Engineer: The target is a DUF5340 domain-containing protein from Acaryochloridaceae, with this sequence: MGIVPLPSHVHYKVLLQILERQTLPSLNPMSGEYAQAQQVVVSLRKALAHQKNLEDQCHRLERRVEHRWFLNDAPTPEQPN

The starting nanobody, numbered sequentially along its chain, is: QVQLVESGGGLVQAGGSLRLSCAASGYTSSIYYMGWYRQAPGKERELVAGISLGVGIIYYADSVKGRFTISRDNAKNTVYLQMNSLKPEDTAVYYCAADDWDVPSEDYWGQGTQVTVSS

Folding the sequences together gives this model.
């Protein structure tokens, strides 16, 4: 049965931490840029929740989830040895 | 390292109110997000409301805007969900969740509290 590759939860959390702790504090809270950055945060939180639901579905179907750090981290031929 | 305990669920008639609490304990100094999720039988778990603890950004699902209010007691590491104007479709198990910067690979969840809204 094939592997289901998905982004790491850490990638979501790092993006969120940068936005919440660095990006938003650097912006004027009354600005349009601040409002747009808040929308990015909300969208990432929703996306992570959807990915966790997908992972639960994969586990119920007995499919293995593999969290990936890089897009091209699988060019090495698979060798089940 | 972090434990989350929900409380405040129960049975209520439509139009009523409940207040949920989620207390965080353990190594809480690195918690940067707490949120409420819910799951009804046969449905996917959905984000209900969340709060980013650094800058205090609050967000709500469209289905609860204007009816639910999330708040935080910074001194007690506790997050509340005030649920007003409850509807039967709000019936679900409500879960508290938290993100930890120091251990970003871990998802912290409470065990859930049942909310049942009758007609």
């Amino acid at each position: 049965m094939g592997i289901v590759p998905l982004p790491s939860h850490v990638h979501y959390k790092v993006l969120l931490q940068i936005l919440e702790r660095q990006t938003l504090p650097s912006l004027n809270p009354m600005s349009g840029e601040y409002a747009q950055a808040q929308q990015v945060v909300v969208s990432l939180r929703k996306a992570l929740a959807h990915q966790k639901n997908l992972e639960d579905q994969c586990h119920r179907l007995e499919r293995r989830v593999e969290h990936r750090w890089f897009l091209n981290d699988a060019p090495t031929p698979e060798q089940p040895n | 390292q972090v434990q989350l305990v929900e409380s405040g669920g129960g049975l209520v008639q439509a139009g009523g109110s409940l207040r949920l609490s989620c207390a965080a304990s353990g190594y809480t100094s690195s918690i940067y997000y707490m949120g409420w999720y819910r799951q009804a039988p046969g449905k996917e778990r959905e984000l209900v409301a969340g709060i980013s603890l650094g800058v205090g950004i609050i967000y709500y699902a469209d289905s609860v805007k204007g009816r639910f209010t999330i708040s935080r007691d910074n001194a007690k590491n506790t997050v509340y969900l005030q649920m007003n104007s409850l509807k039967p479709e709000d019936t679900a198990v409500y879960y508290c969740a938290a993100d930890d910067w120091d251990v970003p690979s871990e998802d912290y969840w409470g065990q859930g509290t049942q909310v049942t809204v009758s007609s």

Analyst: Every structure and every verdict on binding here comes from computation, not from measurement.

Engineer: The first mutant changes the binder's tyrosine 59 to valine in CDR2 and tryptophan 101 to glutamine in CDR3. What happens?

Analyst: It is expected to enhance affinity greatly, and becomes the incumbent. Val59 gives up the tyrosine's hydrogen bond to target Arg45, but still packs against that residue and Val42, and adds Lys46. Where Trp101 lay against target Gln17, Gln101 hydrogen-bonds to Arg21. The pose shifts, bringing framework Glu44 against target Asn53, Asp56 and Gln57, while CDR2 leaves Leu24 and Pro25. Smaller side chains may let the binder settle differently, though neither edit can be credited alone.

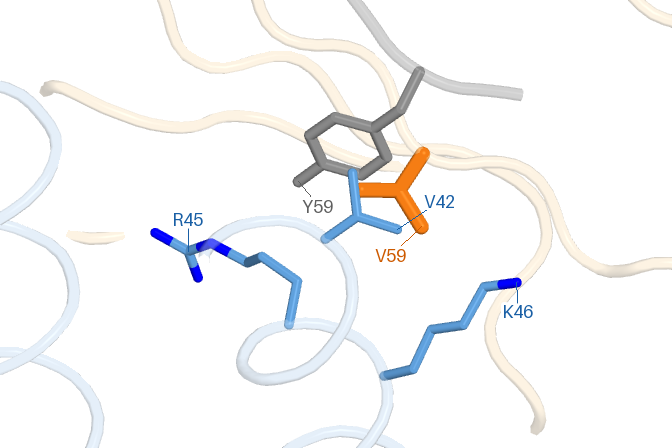
Tyrosine 59 to valine beside target Val42, Arg45 and Lys46, with the old side chain gray, the new one orange and target residues blue. Here and below, any dashes link polar atoms that lie close in one sampled model; the text goes by what most predictions agree on, which may be fewer bonds.

Engineer: What about glutamate 106 to tryptophan, in CDR3?

Analyst: That is expected to reduce affinity, so the incumbent stays. Glu106 makes a backbone hydrogen bond to target Lys13, whereas Trp106 rests against His9. Binder Asp99 also loses its packing and salt bridge with Lys13, which suggests that the bulky ring disturbs the loop's hold on this lysine.

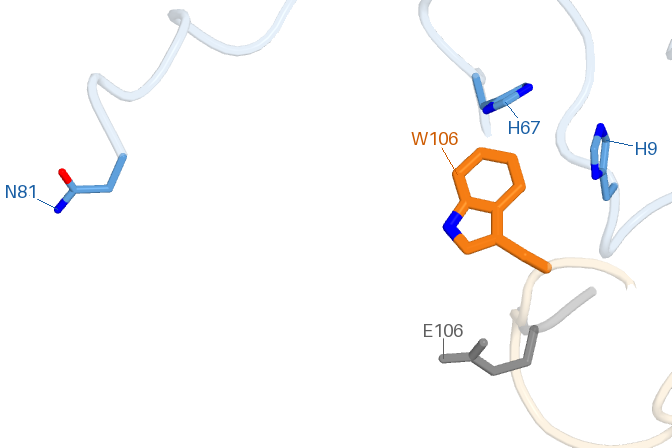
Glutamate 106 to tryptophan, with target His9, His67 and Asn81.

Engineer: And valine 55 to threonine in CDR2, with aspartate 99 to glutamate in CDR3?

Analyst: This pair is expected to enhance affinity, and both edits carry forward. Threonine keeps valine's shape and its packing on target Glu20, while its hydroxyl adds a hydrogen bond. The longer Glu99 still lies against target Lys13 and pairs with Arg45, but trades the Lys13 salt bridge for one with Lys52. The gain comes despite lost hydrogen bonds from binder Glu106 to target Lys13 and binder Asp107 to target His9. Either edit could be responsible.

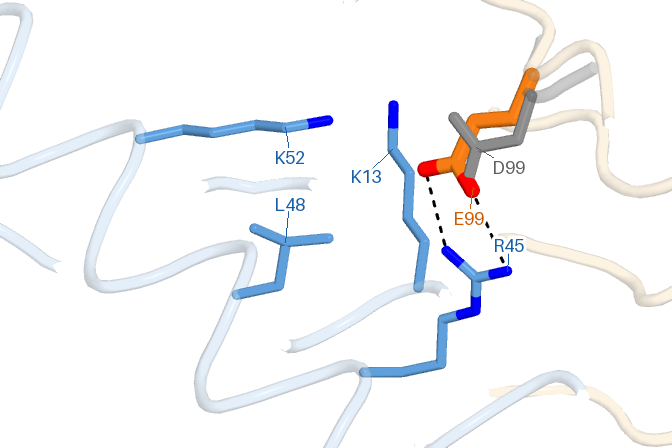
Aspartate 99 to glutamate, with target Lys13, Arg45, Leu48 and Lys52.

Engineer: How does valine 59 to leucine fare with glutamate 106 to valine?

Analyst: The mutant is expected to reduce affinity and is dropped. Leu59 keeps target Arg45 and Lys46 but loses Val42, while position 106 only grazes Lys13 before and after. The binder's own Arg45, in the framework, loses its backbone hydrogen bond to target Asn53 and its salt bridge to Asp56. Leucine may fit less snugly, though the removed charge at 106 could matter too.

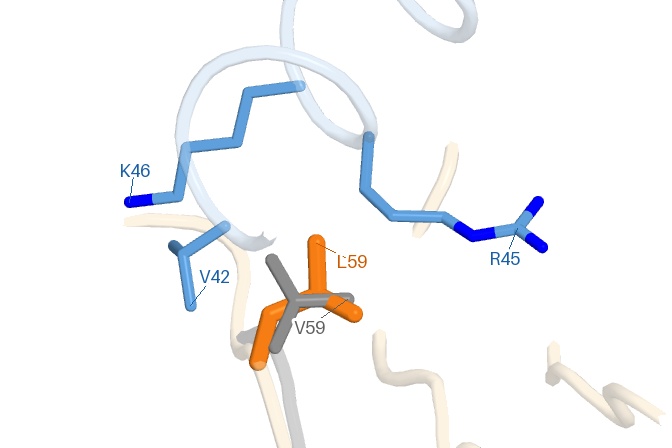
Valine 59 to leucine, with target Val42, Arg45 and Lys46.

Engineer: Take glutamate 99 to tyrosine and aspartate 107 to asparagine, both in CDR3.

Analyst: Together they are expected to reduce affinity sharply, and no reliable pose emerges. In the incumbent, Glu99 pairs with target Arg45 and Lys52, and Asp107 with Lys13 and Lys52. Both replacements are neutral, so the likely problem is that this basic patch loses its charge partners.

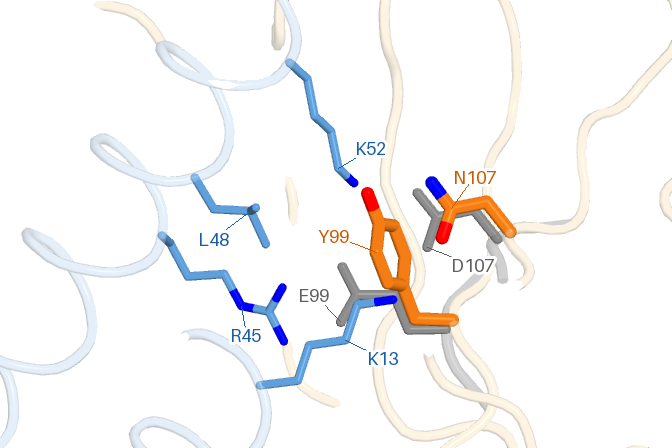
Glutamate 99 to tyrosine and aspartate 107 to asparagine, laid onto the incumbent's pose beside target Lys13, Arg45, Leu48 and Lys52.

Engineer: What of tyrosine 33 to arginine in CDR1, plus valine 59 to alanine?

Analyst: These are expected to reduce affinity severely, with the binder's placement left uncertain. Tyr33 packs against target Arg45, so an arginine there would bring like charges together. Alanine would offer less surface than Val59 to target Val42, Arg45 and Lys46. Both explanations are plausible, and this mutant cannot separate them.

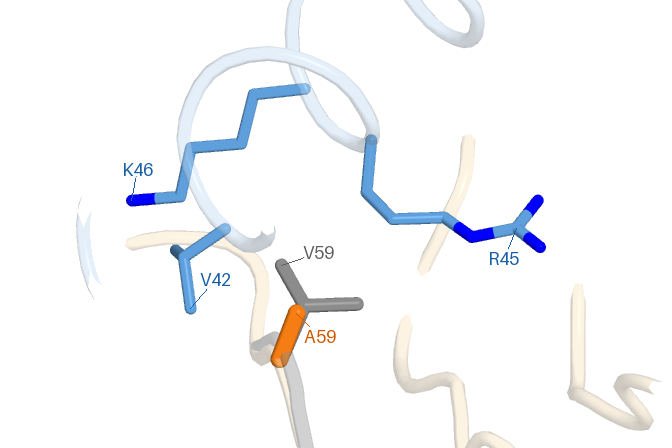
Valine 59 to alanine, overlaid on the incumbent's pose with target Val42, Arg45 and Lys46.

Engineer: Suppose we change isoleucine 58 to valine in CDR2 and aspartate 107 to serine.

Analyst: That is expected to reduce affinity by a wide margin, and the model finds no convincing arrangement. Ile58 only brushes target Val42, and valine is a mild substitution. Serine cannot reproduce the salt bridges from Asp107 to target Lys13 and Lys52, making it the likelier cause, though it is not isolated.

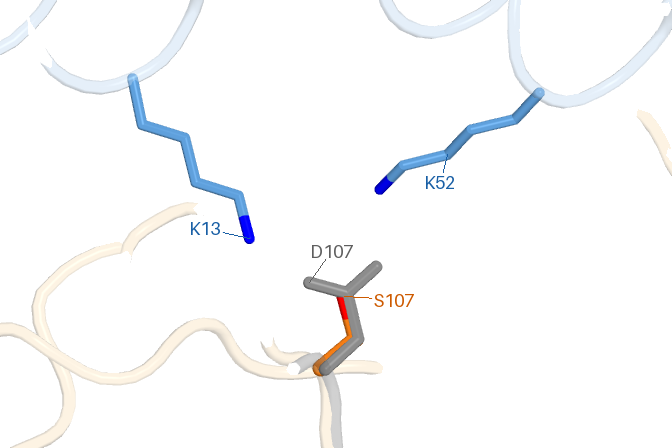
Aspartate 107 to serine, placed on the incumbent's pose with target Lys13 and Lys52.

Engineer: And serine 52 to asparagine in CDR2, with aspartate 107 to glutamine?

Analyst: This too is expected to reduce affinity greatly, without a trustworthy pose. Ser52 hydrogen-bonds to target Glu20, and the larger asparagine may not fit the same geometry. Gln107 can form hydrogen bonds but has no negative charge to offer target Lys13 and Lys52.

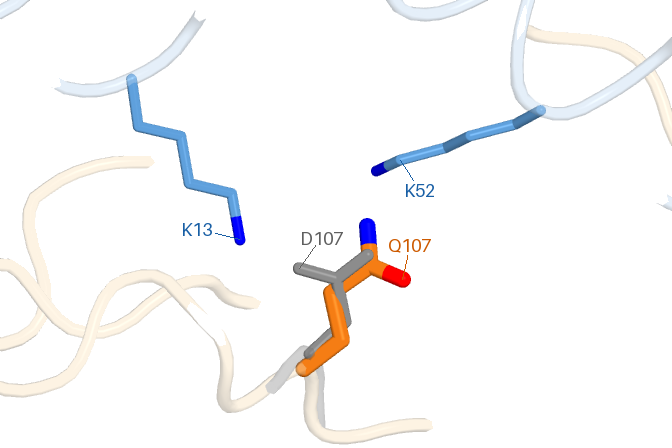
Aspartate 107 to glutamine, laid onto the incumbent's pose beside target Lys13 and Lys52.

Engineer: What comes of tyrosine 32 to glutamate in CDR1, with glutamate 99 to tyrosine?

Analyst: The combination is expected to reduce affinity steeply, and the incumbent stands. There is no dependable pose to inspect. The binder gives up the ring that lies against target Gln17 and the acid that pairs with Arg45 and Lys52. An acid added at 32 apparently cannot make up for those losses.

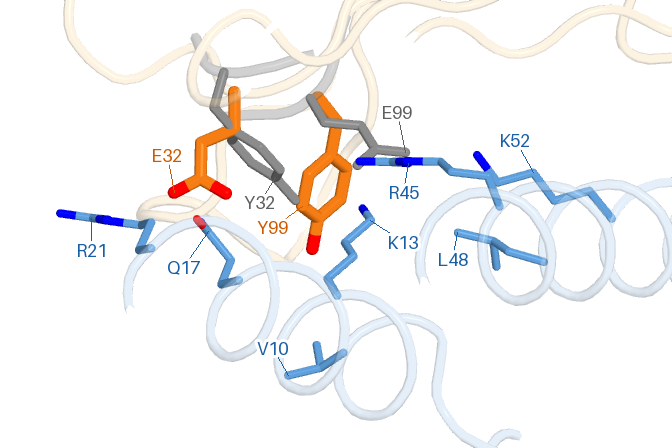
Glutamate 99 to tyrosine and tyrosine 32 to glutamate, overlaid on the incumbent's pose with target Val10, Lys13, Gln17, Arg21, Arg45, Leu48 and Lys52.

Engineer: Consider isoleucine 57 to glycine in CDR2 and proline 104 to phenylalanine in CDR3.

Analyst: The mutant is expected to reduce affinity heavily. Ile57 packs against target Gln38 and Val41, while glycine, lacking a side chain, makes no lasting contact. Phe104 keeps target Val10 and reaches Trp69, but loses proline's backbone hydrogen bond to Lys13. Binder Tyr32, Gln101 and Val103 gain contacts, yet Thr55 loses its hydrogen bond to target Glu20, and the salt bridges to target Asp56 from the framework and Lys52 from Glu99 break. Glycine may leave CDR2 poorly supported.

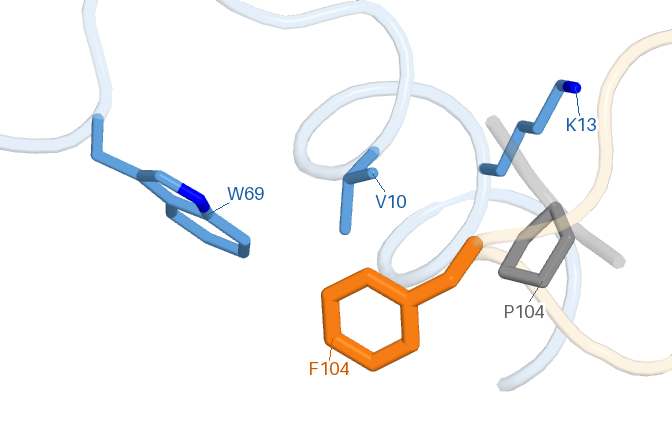
Proline 104 to phenylalanine, with target Val10, Lys13 and Trp69.

Engineer: How about tyrosine 33 to aspartate with aspartate 107 to tyrosine?

Analyst: That swap is expected to reduce affinity drastically, and the complex is not predicted with any confidence. It removes the ring resting on target Arg45 and the charge facing Lys13 and Lys52. The binder's net charge is unchanged, so where each side chain sits seems to matter.

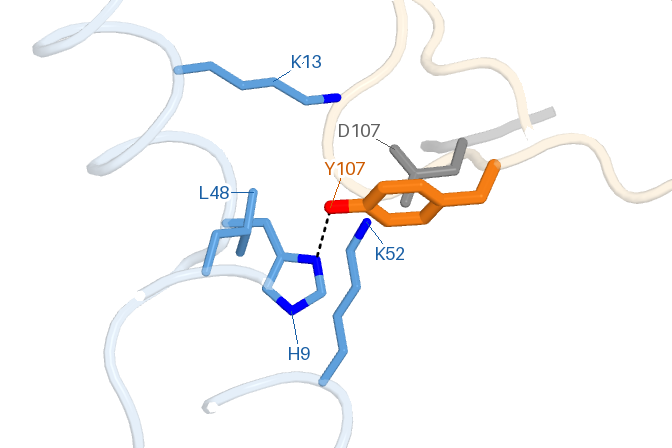
Aspartate 107 to tyrosine, with target His9, Lys13, Leu48 and Lys52.

Engineer: What does aspartate 107 to glutamate do alone?

Analyst: It is expected to reduce affinity, so Asp107 stays. Glu107 still pairs with target Lys13 and Lys52. However, binder Glu99 loses its salt bridge to Lys52, and framework Arg45 loses its own to target Asp56. With charge preserved, the extra methylene probably upsets the neighboring pairings.

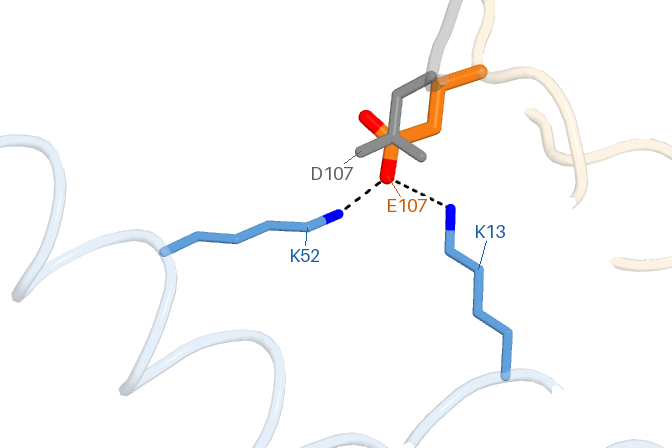
Aspartate 107 to glutamate, with target Lys13 and Lys52.

Engineer: And valine 59 to tyrosine, with glutamate 99 to tryptophan?

Analyst: The pair is expected to reduce affinity greatly. Tyr59 touches target Val42 and Lys46 but not Arg45. Trp99 packs against target Lys13, Leu16 and Leu48, at the cost of the salt bridges to Arg45 and Lys52. The pose moves, separating binder Glu44 from target Asp56 and breaking the salt bridge from binder Asp62 to target Lys46. The new hydrophobic contact seems a poor exchange, although the restored tyrosine may share the blame.

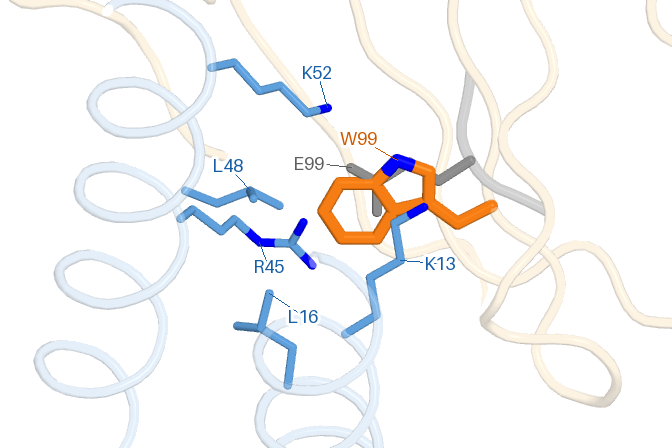
Glutamate 99 to tryptophan, with target Lys13, Leu16, Arg45, Leu48 and Lys52.

Engineer: What about proline 104 to phenylalanine by itself?

Analyst: Alone it is expected to enhance affinity, and this mutant becomes the incumbent. The backbone hydrogen bond to target Lys13 goes, but the ring spans Val10 and Trp69, a hydrophobic surface that plausibly suits it. Binder Tyr32 gains packing and a hydrogen bond with target Glu20, and Gln101 gains a backbone hydrogen bond to Gln17. This points to isoleucine 57 to glycine as the damaging edit in the earlier pairing.

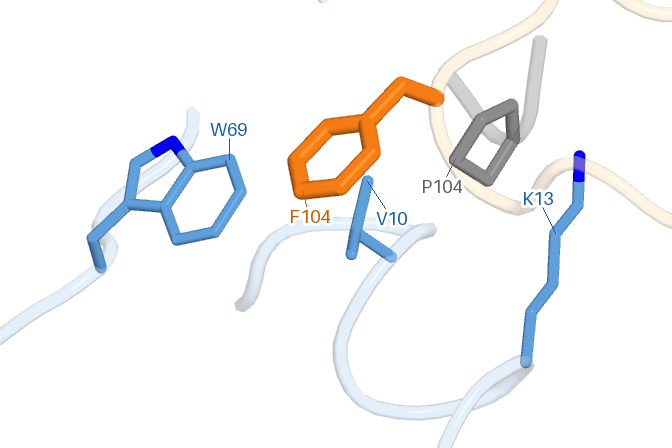
Proline 104 to phenylalanine, with target Val10, Lys13 and Trp69.

Engineer: How does its neighbor, serine 105 to aspartate, fare?

Analyst: That edit is expected to reduce affinity and is not kept. Ser105 grazes target Lys13, and Asp105 merely grazes Val10, forming no salt bridge. Binder Val103 loses its packing on target Val10, Lys13 and Val14, while Phe104 picks up the latter two. The loop appears to rearrange at Val103's expense.

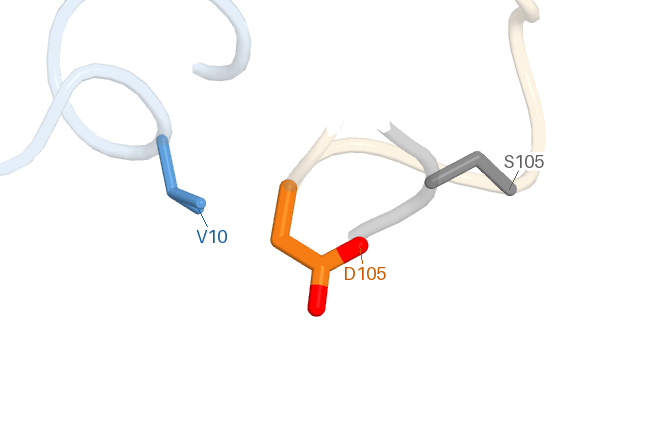
Serine 105 to aspartate near target Val10, with the old binder laid onto the new pose.

Engineer: What happens with tyrosine 33 to aspartate and isoleucine 57 to proline?

Analyst: They are expected to reduce affinity, leaving the incumbent in place. Locally both look reasonable: Asp33 keeps contact with target Arg45 and adds a salt bridge, and Pro57 keeps Gln38 and Val41 and adds Val42. Binder Tyr60 also gains a backbone hydrogen bond to target Lys46. But binder Ser52 and Thr55 lose their hydrogen bonds to target Glu20, and framework Arg45 loses its bond to Asn53. Proline may distort CDR2, though neither edit is isolated.

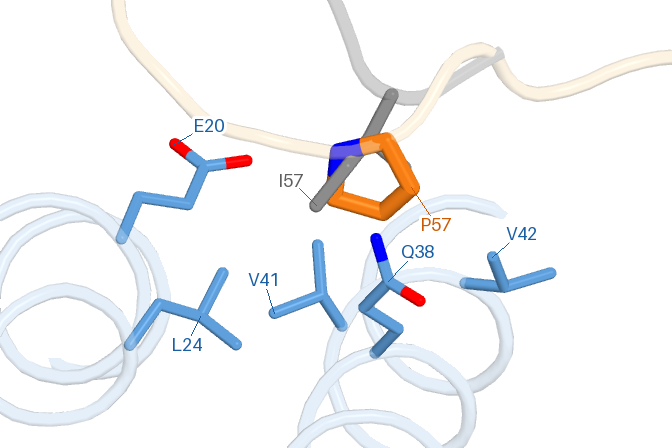
Isoleucine 57 to proline, with target Glu20, Leu24, Gln38, Val41 and Val42.

Engineer: And tyrosine 32 to phenylalanine?

Analyst: It is expected to leave affinity about the same, so Tyr32 stays. Phe32 keeps the packing on target Gln17, Glu20 and Arg21, losing only the hydrogen bond to Glu20. The ring seems to matter more than its hydroxyl.

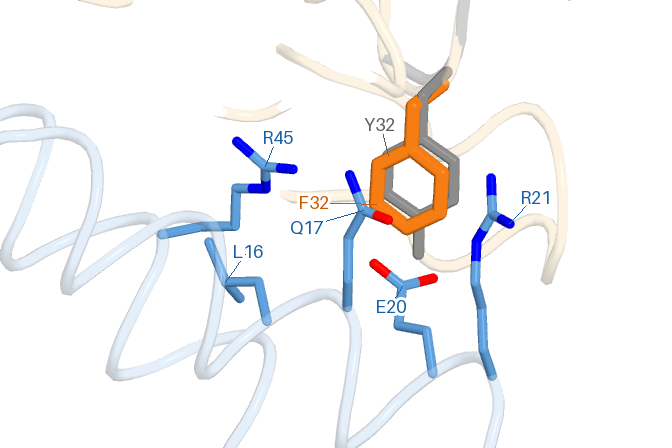
Tyrosine 32 to phenylalanine, with target Leu16, Gln17, Glu20, Arg21 and Arg45.

Engineer: Which design comes out best overall?

Analyst: The one carrying tyrosine 59 to valine, tryptophan 101 to glutamine, valine 55 to threonine, aspartate 99 to glutamate and proline 104 to phenylalanine. Its interface is confidently modelled, and the edits are expected to enhance affinity greatly over the start. Its sequence is: QVQLVESGGGLVQAGGSLRLSCAASGYTSSIYYMGWYRQAPGKERELVAGISLGTGIIVYADSVKGRFTISRDNAKNTVYLQMNSLKPEDTAVYYCAAEDQDVFSEDYWGQGTQVTVSS

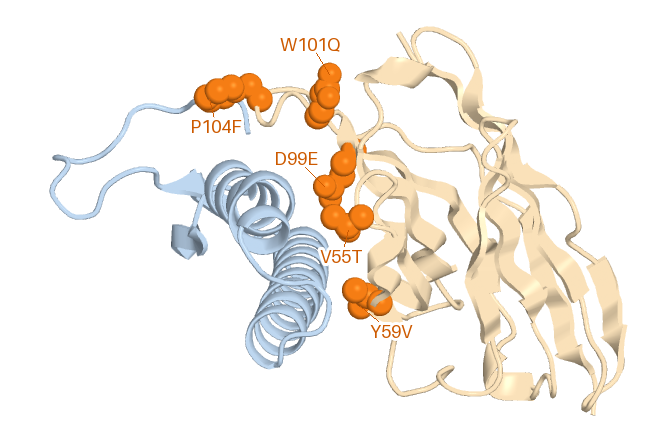
The final complex, with the target pale blue, the binder pale orange and side chains that differ from the start as orange spheres.

Engineer: So what does this target want from a binder?

Analyst: The predictions favor precisely placed acids against the target's basic patch of Lys13, Arg45 and Lys52: glutamate at binder position 99 and the shorter aspartate at 107. They favor hydrophobic side chains at the CDR3 tip, with Val103 on target Val10, Lys13 and Val14, and Phe104 reaching Trp69. Beside them, Gln101 holds target Gln17 through a backbone hydrogen bond.

In CDR1, an aromatic ring at 32 covers target Gln17, Glu20 and Arg21, and Tyr33 rests on Arg45. In CDR2, the favored design has small hydroxyl residues at 52 and 55 for target Glu20, isoleucine at 57 for Gln38 and Val41, and compact valine at 59 for Val42, Arg45 and Lys46. The framework contributes too, pairing binder Glu44, Arg45 and Asp62 with target Arg60, Asp56 and Lys46, respectively.

The predictions disfavor glycine at 57, aspartate at 105, tryptophan at 106 and glutamate at 107. Every mutant that neutralizes 99 or 107 is expected to reduce affinity greatly, though each carries a second edit. Above all, they argue against gaining a local contact at the cost of hydrogen bonds and salt bridges elsewhere.